Side-chain replacements in an antibody Fv modelled against Bacillus velezensis UPF0342 protein RBAM_010030

Target sequence: MAVHFYDAAYDLEKALRNSDEYSRLRGLYDQVNADESAKRMFDNFRNVQLQLQQKQMSGEEITQEEVEQAQKTVALVQQHELISQLMEAEQRMSMLIGELNKIIMKPLEELYGSQQ

Starting Fv: VH: QVQLVESGGGVVRPGRSLRLSCAASGFPFVLYTMNWVRQAPGKGLEWVAYISSFGGQKYYRDSVKGRFTISRDDSKNTLYLQMNSLRTEDTAVYYCARNFLRGVHPWDLGNNMAVWGLGTTVTVSS VL: DIVMTQSPLSLSVTPGEPASISCRSSQSLLHLNGKSYLDWYLQKPGHSPQLLIYLVSNRLSGVPDRFSGSGSGTEYTLKISRVEAEDVGVYYCMQSLQDPPTFGQGTKLEIK

Here is the predicted structure of the unmutated complex.
């Protein structure tokens, strides 16, 4: 059977949905969002990250108060069992996406890499 | 104001060890991936190692793997590079560099070295 | 490892003239997230490197708008629309798509 690019791409999507990495990430995400205290803590952490990213892009200086608040927020999420497991699952998903990118680009790496 | 200050460089003989430190201030250190980058005299930039935010992953260039160890102490806002079995080709200025804060989603990467220290010089000679 | 190749390796420019530096990668720097992981750094004489442009075309805050980046796939360009004396130094492209991150050889910009 001939493999069409789009058929293979949808097979990859199905494999991702069925992966241990995705199943763990989805499960932990659902558990955190179902726990009002955990959700609030995680959302606050995300808001801190977004604020720091905004200042990074604008070049605006981070105040000492903001540094201290961010450190307190990080300490809370690191000690939280569900949130820390969610952050670990997010890291593993990021690595999986990176490996998939390497696989997809391999033919072009082989073609152009030998010309260096 | 964000600052990275390296220390611990010096002149040593081949086979000896040095420990570099990078003191960080002005940002929540634990959230950022940190790097060591070196530059041999008259040469270009060469990435050496990084350690992820929270310390979960460490990566090394092949030529230093097994000899160098990157570590961080988030309670002291300090990055370290333990350099063992030093060779003459390790002679360089060593820079501490901080990445952008990575994005909030697993597919968002923050691999850009936005903040650099002033460097510390390591000379390995007999 | 992804090999980064810069050209030219040395450039002498009269103040006020444009400058262009090319960077070629041994493979595409495009990530599945839609971003291309190519940065430009400047190292002024006697100083540590500084980030100028990230993700191909985004100027870091405080970088003059005479600096612009472009490109896709395996070919990228840094342009300086009007070179000034403060622009002297060595320019590096760097890919951060795959570990290890790798730099180009550098392009030394001098004022003529």
């Amino acid at each position: 059977m001939a493999v069409h690019f789009y058929d293979a791409a949808y097979d990859l999507e199905k494999a991702l949905r069925n992966s241990d990495e995705y199943s763990r990430l989805r499960g932990l995400y659902d558990q955190v969002n179902a726990d009002e205290s955990a959700k609030r803590m995680f959302d606050n952490f995300r808001n801190v990250q977004l604020q720091l990213q905004q200042k990074q892009m604008s070049g605006e200086e981070i105040t000492q108060e903001e540094v201290e608040q961010a450190q307190k927020t990080v300490a809370l999420v690191q000690q939280h069992e569900l949130i820390s497991q969610l952050m670990e699952a997010e890291q593993r998903m990021s690595m999986l996406i990176g490996e998939l990118n390497k696989i997809i680009m391999k033919p072009l790496e082989e073609l152009y890499g030998s010309q260096q | 104001q964000v600052q990275l200050v390296e220390s611990g460089g010096g002149v040593v003989r081949p086979g000896r060890s040095l420990r570099l430190s990078c003191a960080a201030s002005g940002f929540p250190f634990v959230l950022y991936t940190m790097n060591w980058v070196r530059q041999a005299p008259g040469k270009g930039l060469e990435w050496v190692a990084y350690i992820s935010s929270f310390g979960g992953q460490k990566y090394y260039r092949d030529s230093v793997k097994g000899r160098f160890t990157i570590s961080r102490d988030d309670s002291k806002n300090t990055l370290y590079l333990q350099m063992n079995s030093l060779r003459t080709e390790d002679t360089a200025v060593y820079y501490c560099a901080r990445n952008f804060l990575r994005g909030v989603h697993p597919w968002d990467l923050g691999n850009n070295m936005a903040v650099w220290g002033l460097g510390t010089t390591v000379t390995v000679s007999s | 490892d992804i090999v980064m190749t810069q050209s030219p390796l040395s450039l002498s420019v009269t103040p006020g003239e444009p400058a262009s530096i090319s960077c070629r990668s041994s493979q595409s720097l495009l990530h599945l997230n839609g971003k291309s992981y190519l940065d430009w750094y400047l190292q002024k004489p006697g100083h540590s490197p500084q980030l100028l442009i990230y993700l191909v075309s985004n100027r870091l805050s405080g970088v003059p708008d005479r600096f612009s980046g472009s490109g896709s796939g395996t070919e990228y360009t840094l342009k300086i629309s009007r070179v000034e004396a403060e622009d002297v130094g060595v320019y590096y492209c760097m890919q951060s798509l795959q570990d290890p991150p790798t730099f180009g050889q550098g392009t030394k910009l001098e004022i003529k």

The site lay mainly on helices of RBAM_010030. The heavy chain met a hydrophobic patch (target Phe45, Val67, Ala70 and Val74), a glutamine-rich stretch (target Gln49 to Gln56) and the surface from target Met87 to Met95. The light chain lay around target Asn101. Nothing was measured in the laboratory: all structures and binding effects were computed.

Numbering is sequential along each chain. Antibody residues carry a heavy-chain or light-chain label, and unlabelled residues belong to the target. Each variant was made from, and compared with, the best design so far, termed the template, which stayed unchanged unless stated.

1. Heavy-chain Leu101His with light-chain Gln98Trp gave a lower predicted affinity. The histidine kept the leucine's contacts with target Gln49, Leu52, Gln53 and Gln56 and added a hydrogen bond to the Gln49 backbone, while the tryptophan reached Met105 as well as Lys102. These gains did not explain the decline, although CDR-H3 lost packing elsewhere, against Gln49 and Ser94.

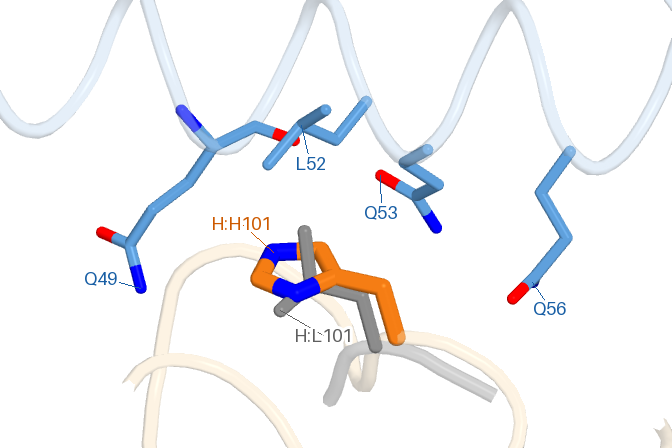
Heavy-chain Leu101His beside target Gln49, Leu52, Gln53 and Gln56, with the old side chain gray, the new one orange and target residues blue. Only one of the repeated predictions is pictured each time, with dashes for its possible hydrogen bonds; the text goes by what most predictions agree on, which may be fewer bonds.

2. The variant carrying heavy-chain Gly103Glu and Pro106Tyr slightly underperformed in silico. The glutamate, like the glycine, only grazed target Gln53. The tyrosine hydrogen-bonded to Arg46 but gave up the proline's packing against Met93 and Ser94. Heavy-chain Val104 meanwhile lost its hold on Arg46, so the new bond may simply have displaced an existing interaction.

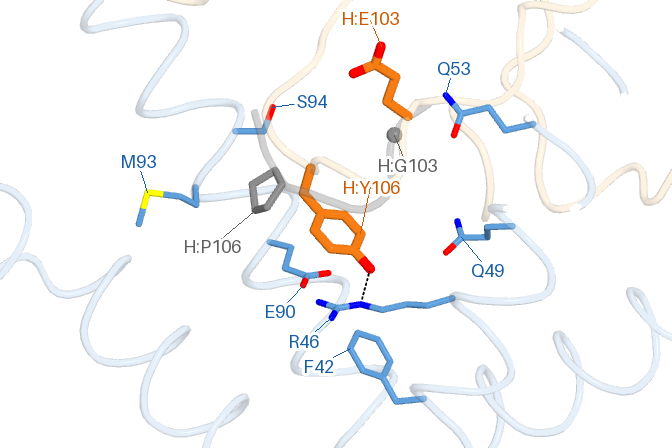
Heavy-chain Pro106Tyr and Gly103Glu near target Arg46, Gln53, Glu90 and Ser94.

3. With heavy-chain Ser52Glu and Phe54Leu, predicted affinity was slightly higher. The serine had made no lasting contact, whereas the longer glutamate hydrogen-bonded to target Gln91, whose amide can donate to a carboxylate. The leucine only brushed Val74, Gln78 and Met87, where the phenylalanine had packed. The new bond plausibly outweighed the looser fit, and both replacements entered the template.

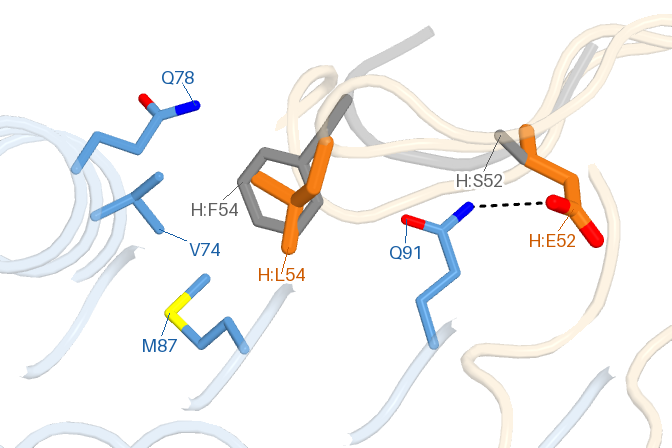
Heavy-chain Phe54Leu and Ser52Glu with target Val74, Gln78, Met87 and Gln91.

4. Heavy-chain Gln57Leu plus Gly103Phe was inferior by the score. The leucine added packing against target Gln91 to that on Met95, and the phenylalanine settled against Gln53. However, heavy-chain Arg102 lost its backbone hydrogen bond to Gln53, and neighbouring loop contacts with Gln49 and Met93 lapsed. A ring in place of the flexible glycine may have distorted CDR-H3.

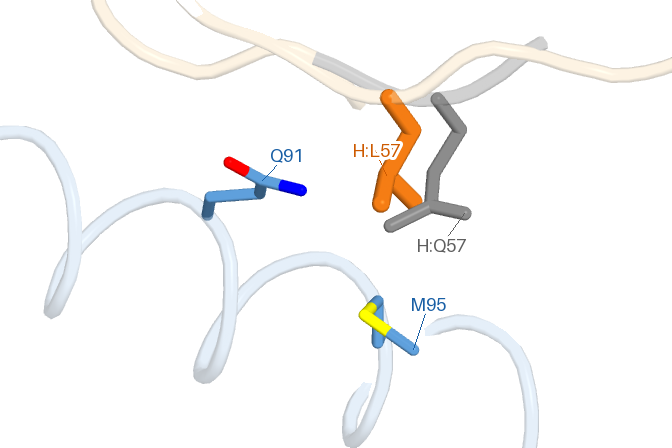
Heavy-chain Gln57Leu beside target Gln91 and Met95.

5. Heavy-chain Val104Ile and Pro106Leu left predicted affinity about the same. The isoleucine retained target Gln49 but not Arg46, and the leucine packed against Glu90 and Met93 rather than Met93 and Ser94, preserving the backbone bond to Ser94. These larger aliphatic groups seemed to redistribute contacts without improving the fit.

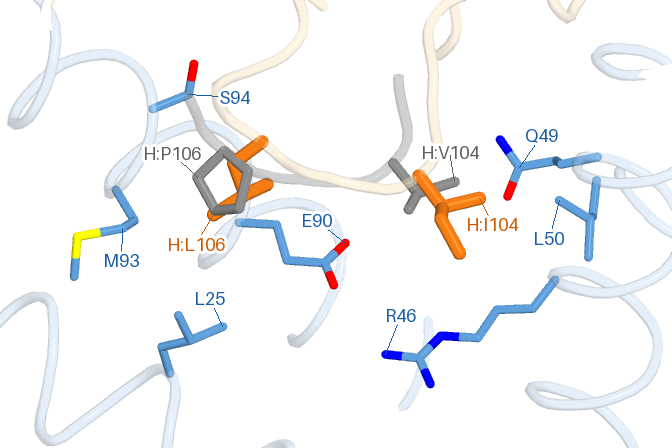
Heavy-chain Pro106Leu and Val104Ile among target Arg46, Gln49, Glu90 and Met93.

6. The combination of heavy-chain Gly55Leu, Phe100Leu and Pro106Ile roughly matched the template in silico. The leucine replacing glycine gained packing against target Glu88 and Gln91, and the other leucine maintained contact with Gln56. The isoleucine rested on Glu90 without the proline's backbone bond to Ser94, while heavy-chain Trp107 took over Met93 and Ser94. Gains and losses may have cancelled.

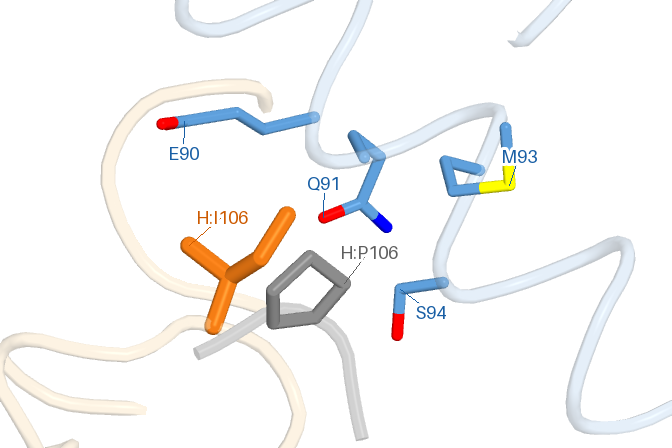
Heavy-chain Pro106Ile with target Glu90, Gln91, Met93 and Ser94.

7. Predicted affinity after heavy-chain Leu54Phe, Arg102Tyr and Val104Pro was lower. The restored phenylalanine packed against target Phe45, Val74, Gln78 and Met87, and the proline kept the valine's contacts with Arg46 and Gln49. The tyrosine lacked the arginine's hydrogen bond to Ser94, and heavy-chain Leu101 came away from Leu52 and Gln53. The CDR-H3 losses possibly exceeded what the phenylalanine recovered.

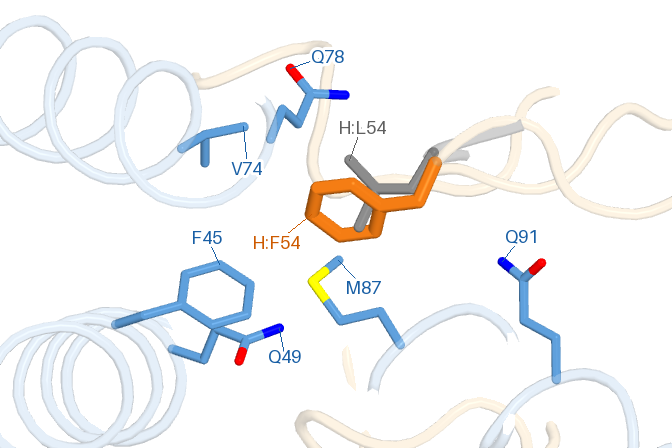
Heavy-chain Leu54Phe near target Phe45, Val74, Gln78 and Met87.

8. Heavy-chain Pro28Val together with Leu101Ser was far inferior by the score. The valine lay against target Val67 and Ala70 just as the proline had. The serine hydrogen-bonded to Gln53, but the leucine's packing against Gln49, Leu52 and Gln53 disappeared, as did its backbone bond to Gln56. Removal of this hydrophobic anchor was the likelier cause, although it was not tested alone.

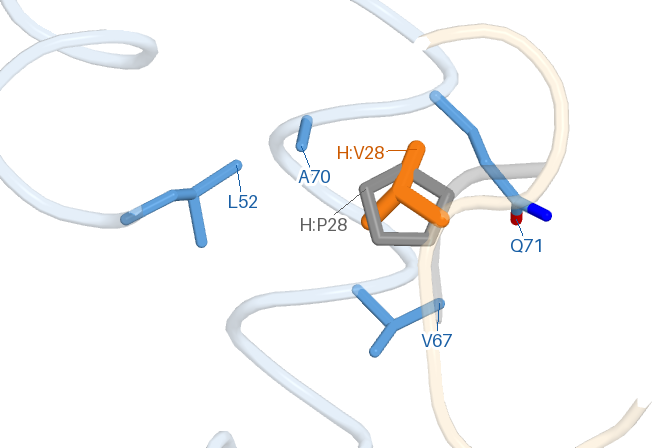
Heavy-chain Pro28Val beside target Leu52, Val67, Ala70 and Gln71.

9. Heavy-chain Phe100Met and Pro106Ala, with light-chain His31Leu, made little difference to predicted affinity. The methionine and leucine preserved contact with target Gln56 and Asn101, respectively. The small alanine lost Met93 and scarcely reached Ser94. New packing by heavy-chain Trp107 against Ile97 and Gly98, and by light-chain Leu32 against Met105, may have compensated.

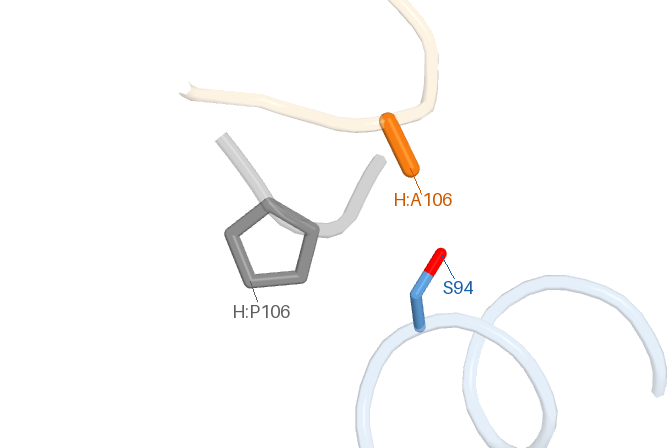
Heavy-chain Pro106Ala near target Ser94, with the old binder superposed on the new pose.

10. Bearing heavy-chain Gly56Asn and Gly103Leu, this variant underperformed in silico. The asparagine found no stable partner, where the glycine had skimmed target Gln91. The leucine packed against Gln49, Leu50 and Gln53, yet heavy-chain Arg102 lost its backbone bond to Gln53, as in variant 4. Either glycine may have permitted a loop shape that the larger residue disfavored.

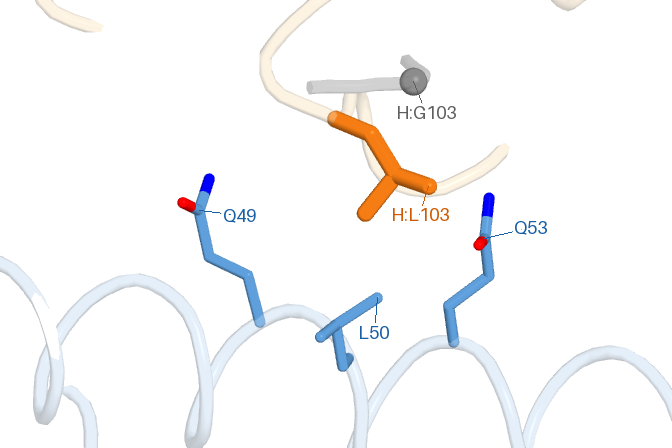
Heavy-chain Gly103Leu with target Gln49, Leu50 and Gln53.

11. Heavy-chain Arg102Pro with light-chain Ser36Thr and Leu97Val was about level with the template by the score. The proline forfeited the hydrogen bond to target Ser94 but kept the backbone bond to Gln53 and packed against Leu52 and Gln53, perhaps offsetting contacts lost by heavy-chain Leu101. Neither new light-chain side chain engaged the target steadily.

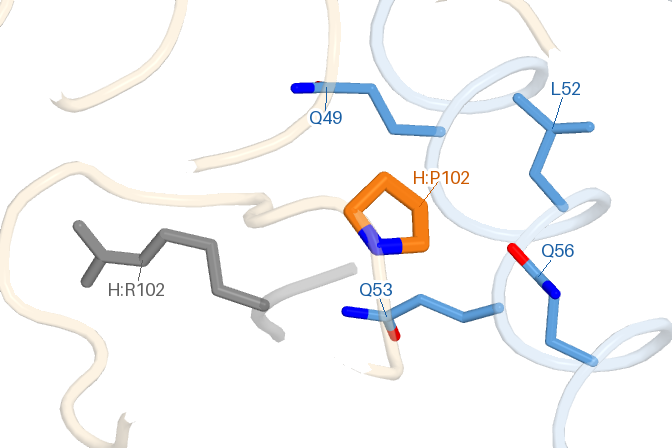
Heavy-chain Arg102Pro near target Leu52 and Gln53, with the old binder overlaid on the new pose.

12. Heavy-chain Phe27Asn and Val104His resulted in lower predicted affinity. The asparagine, like the phenylalanine, stayed at the margin near target Val67, but adjacent heavy-chain Pro28 lost its packing there. The histidine kept Arg46 and exchanged Gln49 for Leu50. The phenylalanine may have supported CDR-H1 from within, or the polar histidine may have suited CDR-H3 poorly.

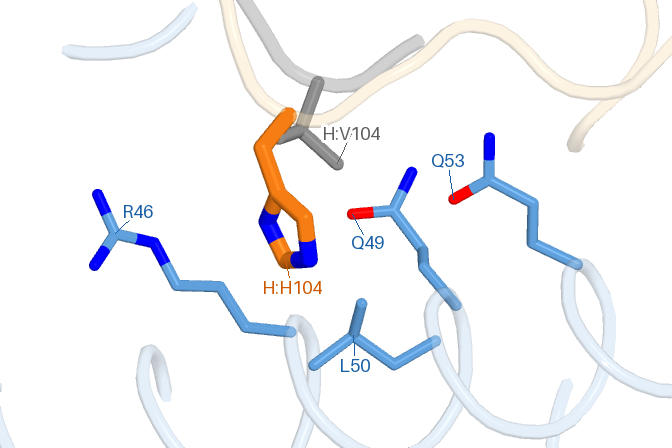
Heavy-chain Val104His among target Arg46, Gln49, Leu50 and Gln53.

13. A variant with heavy-chain Gly55Leu, Phe100Leu and Leu109Arg outperformed the template in silico and replaced it. As in variant 6, the first leucine added packing against target Glu88 and Gln91, and the second retained Gln56. Heavy-chain Leu54 gained a backbone bond to Gln78. The contrast with variant 6 suggested a benefit from the arginine or from retaining heavy-chain Pro106. Like its predecessor, the arginine had no persistent target contact to explain an effect.

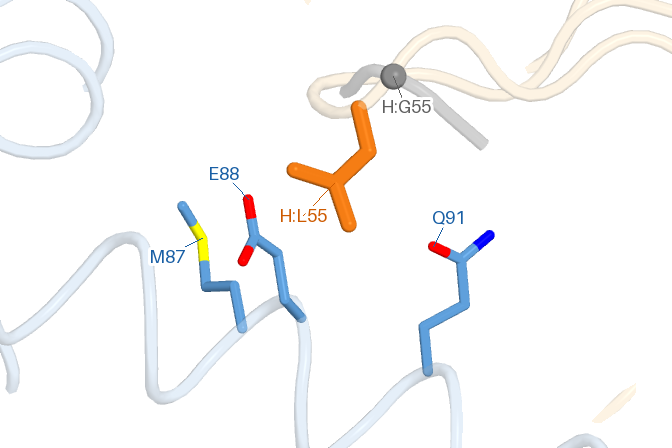
Heavy-chain Gly55Leu beside target Met87, Glu88 and Gln91.

14. After heavy-chain Asn99Asp and Met113Leu, predicted affinity was essentially unchanged. Neither position held a steady contact with the target before or after, which probably explained the tolerance. Contacts gained elsewhere, including heavy-chain Gln1 with target Glu61, brought no evident benefit.

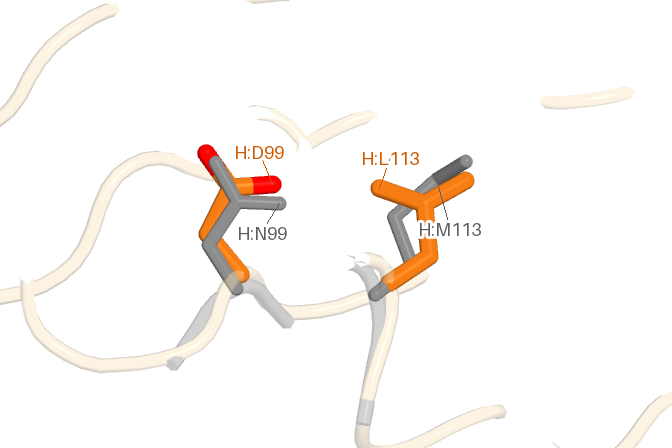
Heavy-chain Asn99Asp and Met113Leu, with no target residue near enough to be drawn.

15. Heavy-chain Gly103Gln and Pro106Lys, joined by light-chain Leu97Tyr, performed on a par with the template in silico. The glutamine packed against target Gln53, while the lysine surrendered the proline's contacts with Glu90, Met93 and Ser94. The tyrosine hydrogen-bonded to Asn101 and Glu109, as a leucine side chain cannot, and heavy-chain His105 bonded to Arg46 and Glu90. These polar gains apparently balanced the losses.

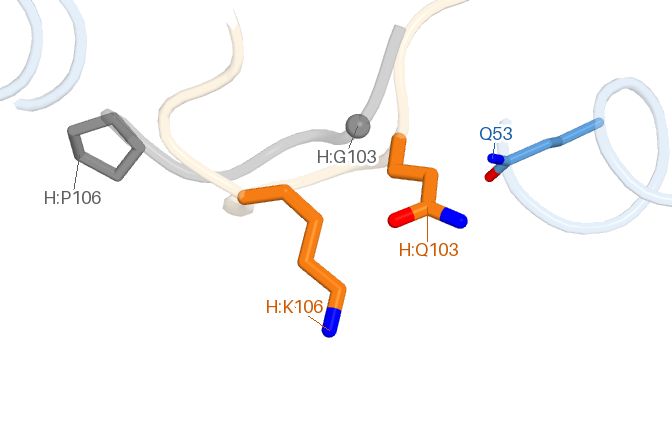
Heavy-chain Pro106Lys and Gly103Gln with target Gln53, the old binder superposed on the new pose.

16. Heavy-chain Gln57Asn plus Leu100Met was comparable to the template by the score. The shorter amide remained at the edge of target Gln91, and the methionine lay against Gln56 as leucine and phenylalanine had. That contact seemed to accept hydrophobic side chains of various shapes.

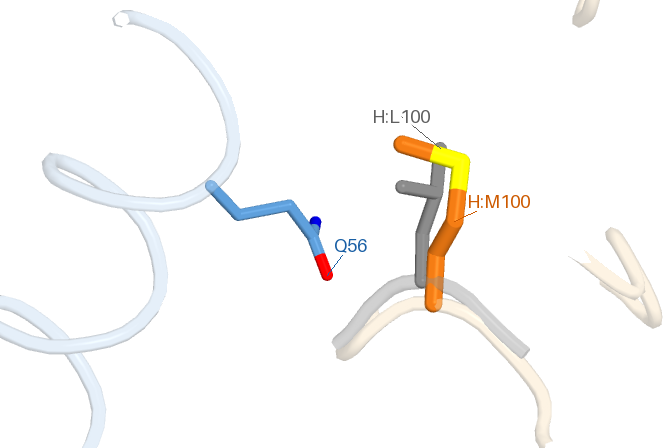
Heavy-chain Leu100Met beside target Gln56.

17. With heavy-chain Leu31Ile, Glu52Tyr and Leu55His, the design underperformed in silico. The isoleucine kept target Val74 but lost Phe45, and the tyrosine substituted packing for the glutamate's hydrogen bond to Gln91. The histidine retained the leucine's contacts and bonded to the backbone of Met87 and Glu88. The losses, which extended to CDR-H3 contacts with Gln53, presumably counted for more.

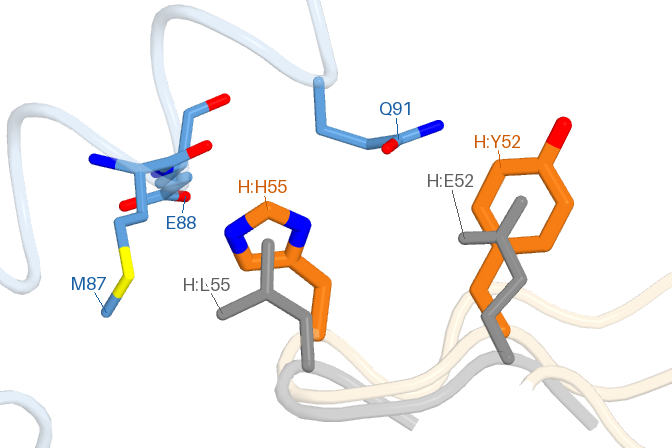
Heavy-chain Leu55His and Glu52Tyr near target Met87, Glu88 and Gln91.

18. Heavy-chain Asn99Asp with Pro106Ile yielded much the same predicted affinity. The aspartate again stayed clear of the target. The isoleucine packed against target Glu90 and Met93, kept the backbone bond to Ser94 and reached Ile97. This hydrophobic gain may have been offset by lost packing, both against Ser94 and between light-chain Leu32 and target Leu100.

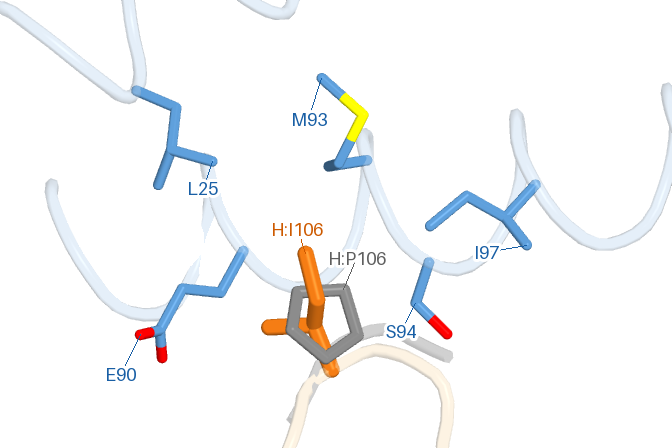
Heavy-chain Pro106Ile among target Glu90, Met93, Ser94 and Ile97.

19. Heavy-chain Pro106Ile paired with light-chain His31Phe was slightly superior by the score, and both replacements were kept. The isoleucine repeated its contacts from variant 18. The histidine had packed only against target Asn101, whereas the phenylalanine also covered Ile97 and Gly98, and heavy-chain Arg109 now bonded to the target backbone at Ser94. Given variant 18, the nonpolar ring over this nonpolar surface was the more probable contributor, alone or with the isoleucine.

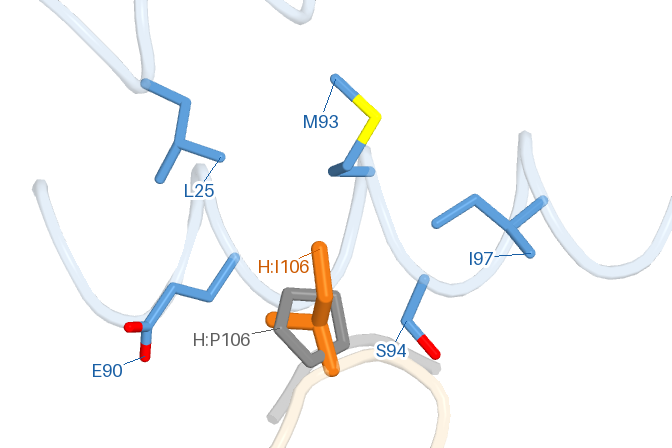
Heavy-chain Pro106Ile with target Leu25, Glu90, Met93, Ser94 and Ile97.

Variant 19 was the best design overall, with a confidently modelled interface and a predicted affinity far higher than at the start. It carried heavy-chain Ser52Glu, Phe54Leu, Gly55Leu, Phe100Leu, Pro106Ile and Leu109Arg, together with light-chain His31Phe.

Final Fv: VH: QVQLVESGGGVVRPGRSLRLSCAASGFPFVLYTMNWVRQAPGKGLEWVAYIESLLGQKYYRDSVKGRFTISRDDSKNTLYLQMNSLRTEDTAVYYCARNLLRGVHIWDRGNNMAVWGLGTTVTVSS VL: DIVMTQSPLSLSVTPGEPASISCRSSQSLLFLNGKSYLDWYLQKPGHSPQLLIYLVSNRLSGVPDRFSGSGSGTEYTLKISRVEAEDVGVYYCMQSLQDPPTFGQGTKLEIK

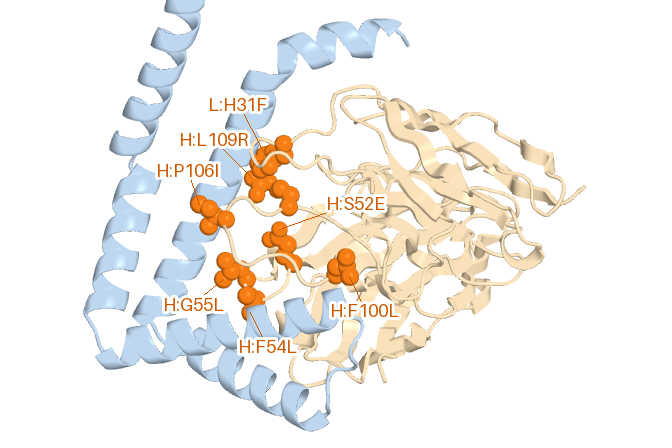
The final complex, with the target pale blue, the binder pale orange and side chains that differ from the start as orange spheres.

Because replacements were always tested in groups, the preferences of single positions remained inferences. The predictions favored hydrophobic side chains laid along the helices, even against polar residues, whose methylene groups offer packing surface. Chief among these were heavy-chain Leu101 against target Leu52 and Gln53, heavy-chain Val104 against target Arg46, Gln49 and Leu50, and heavy-chain Leu31 against target Phe45 and Val74. Around target Gln91, they favored a hydrogen-bond acceptor at heavy-chain position 52 and leucine at position 55. Around target Ser94 and Ile97, they favored heavy-chain Ile106 and the hydrogen-bonding heavy-chain Arg109, alongside an aromatic ring at light-chain position 31. Heavy-chain position 100 accepted several hydrophobic residues, and position 106 was broadly tolerant.

The predictions argued most strongly against a small polar residue at heavy-chain position 101. They also favored keeping heavy-chain Gly103, since no variant replacing it improved, and avoiding bulk that won new contacts at the expense of the existing hold of CDR-H3 on target Arg46 to Gln56.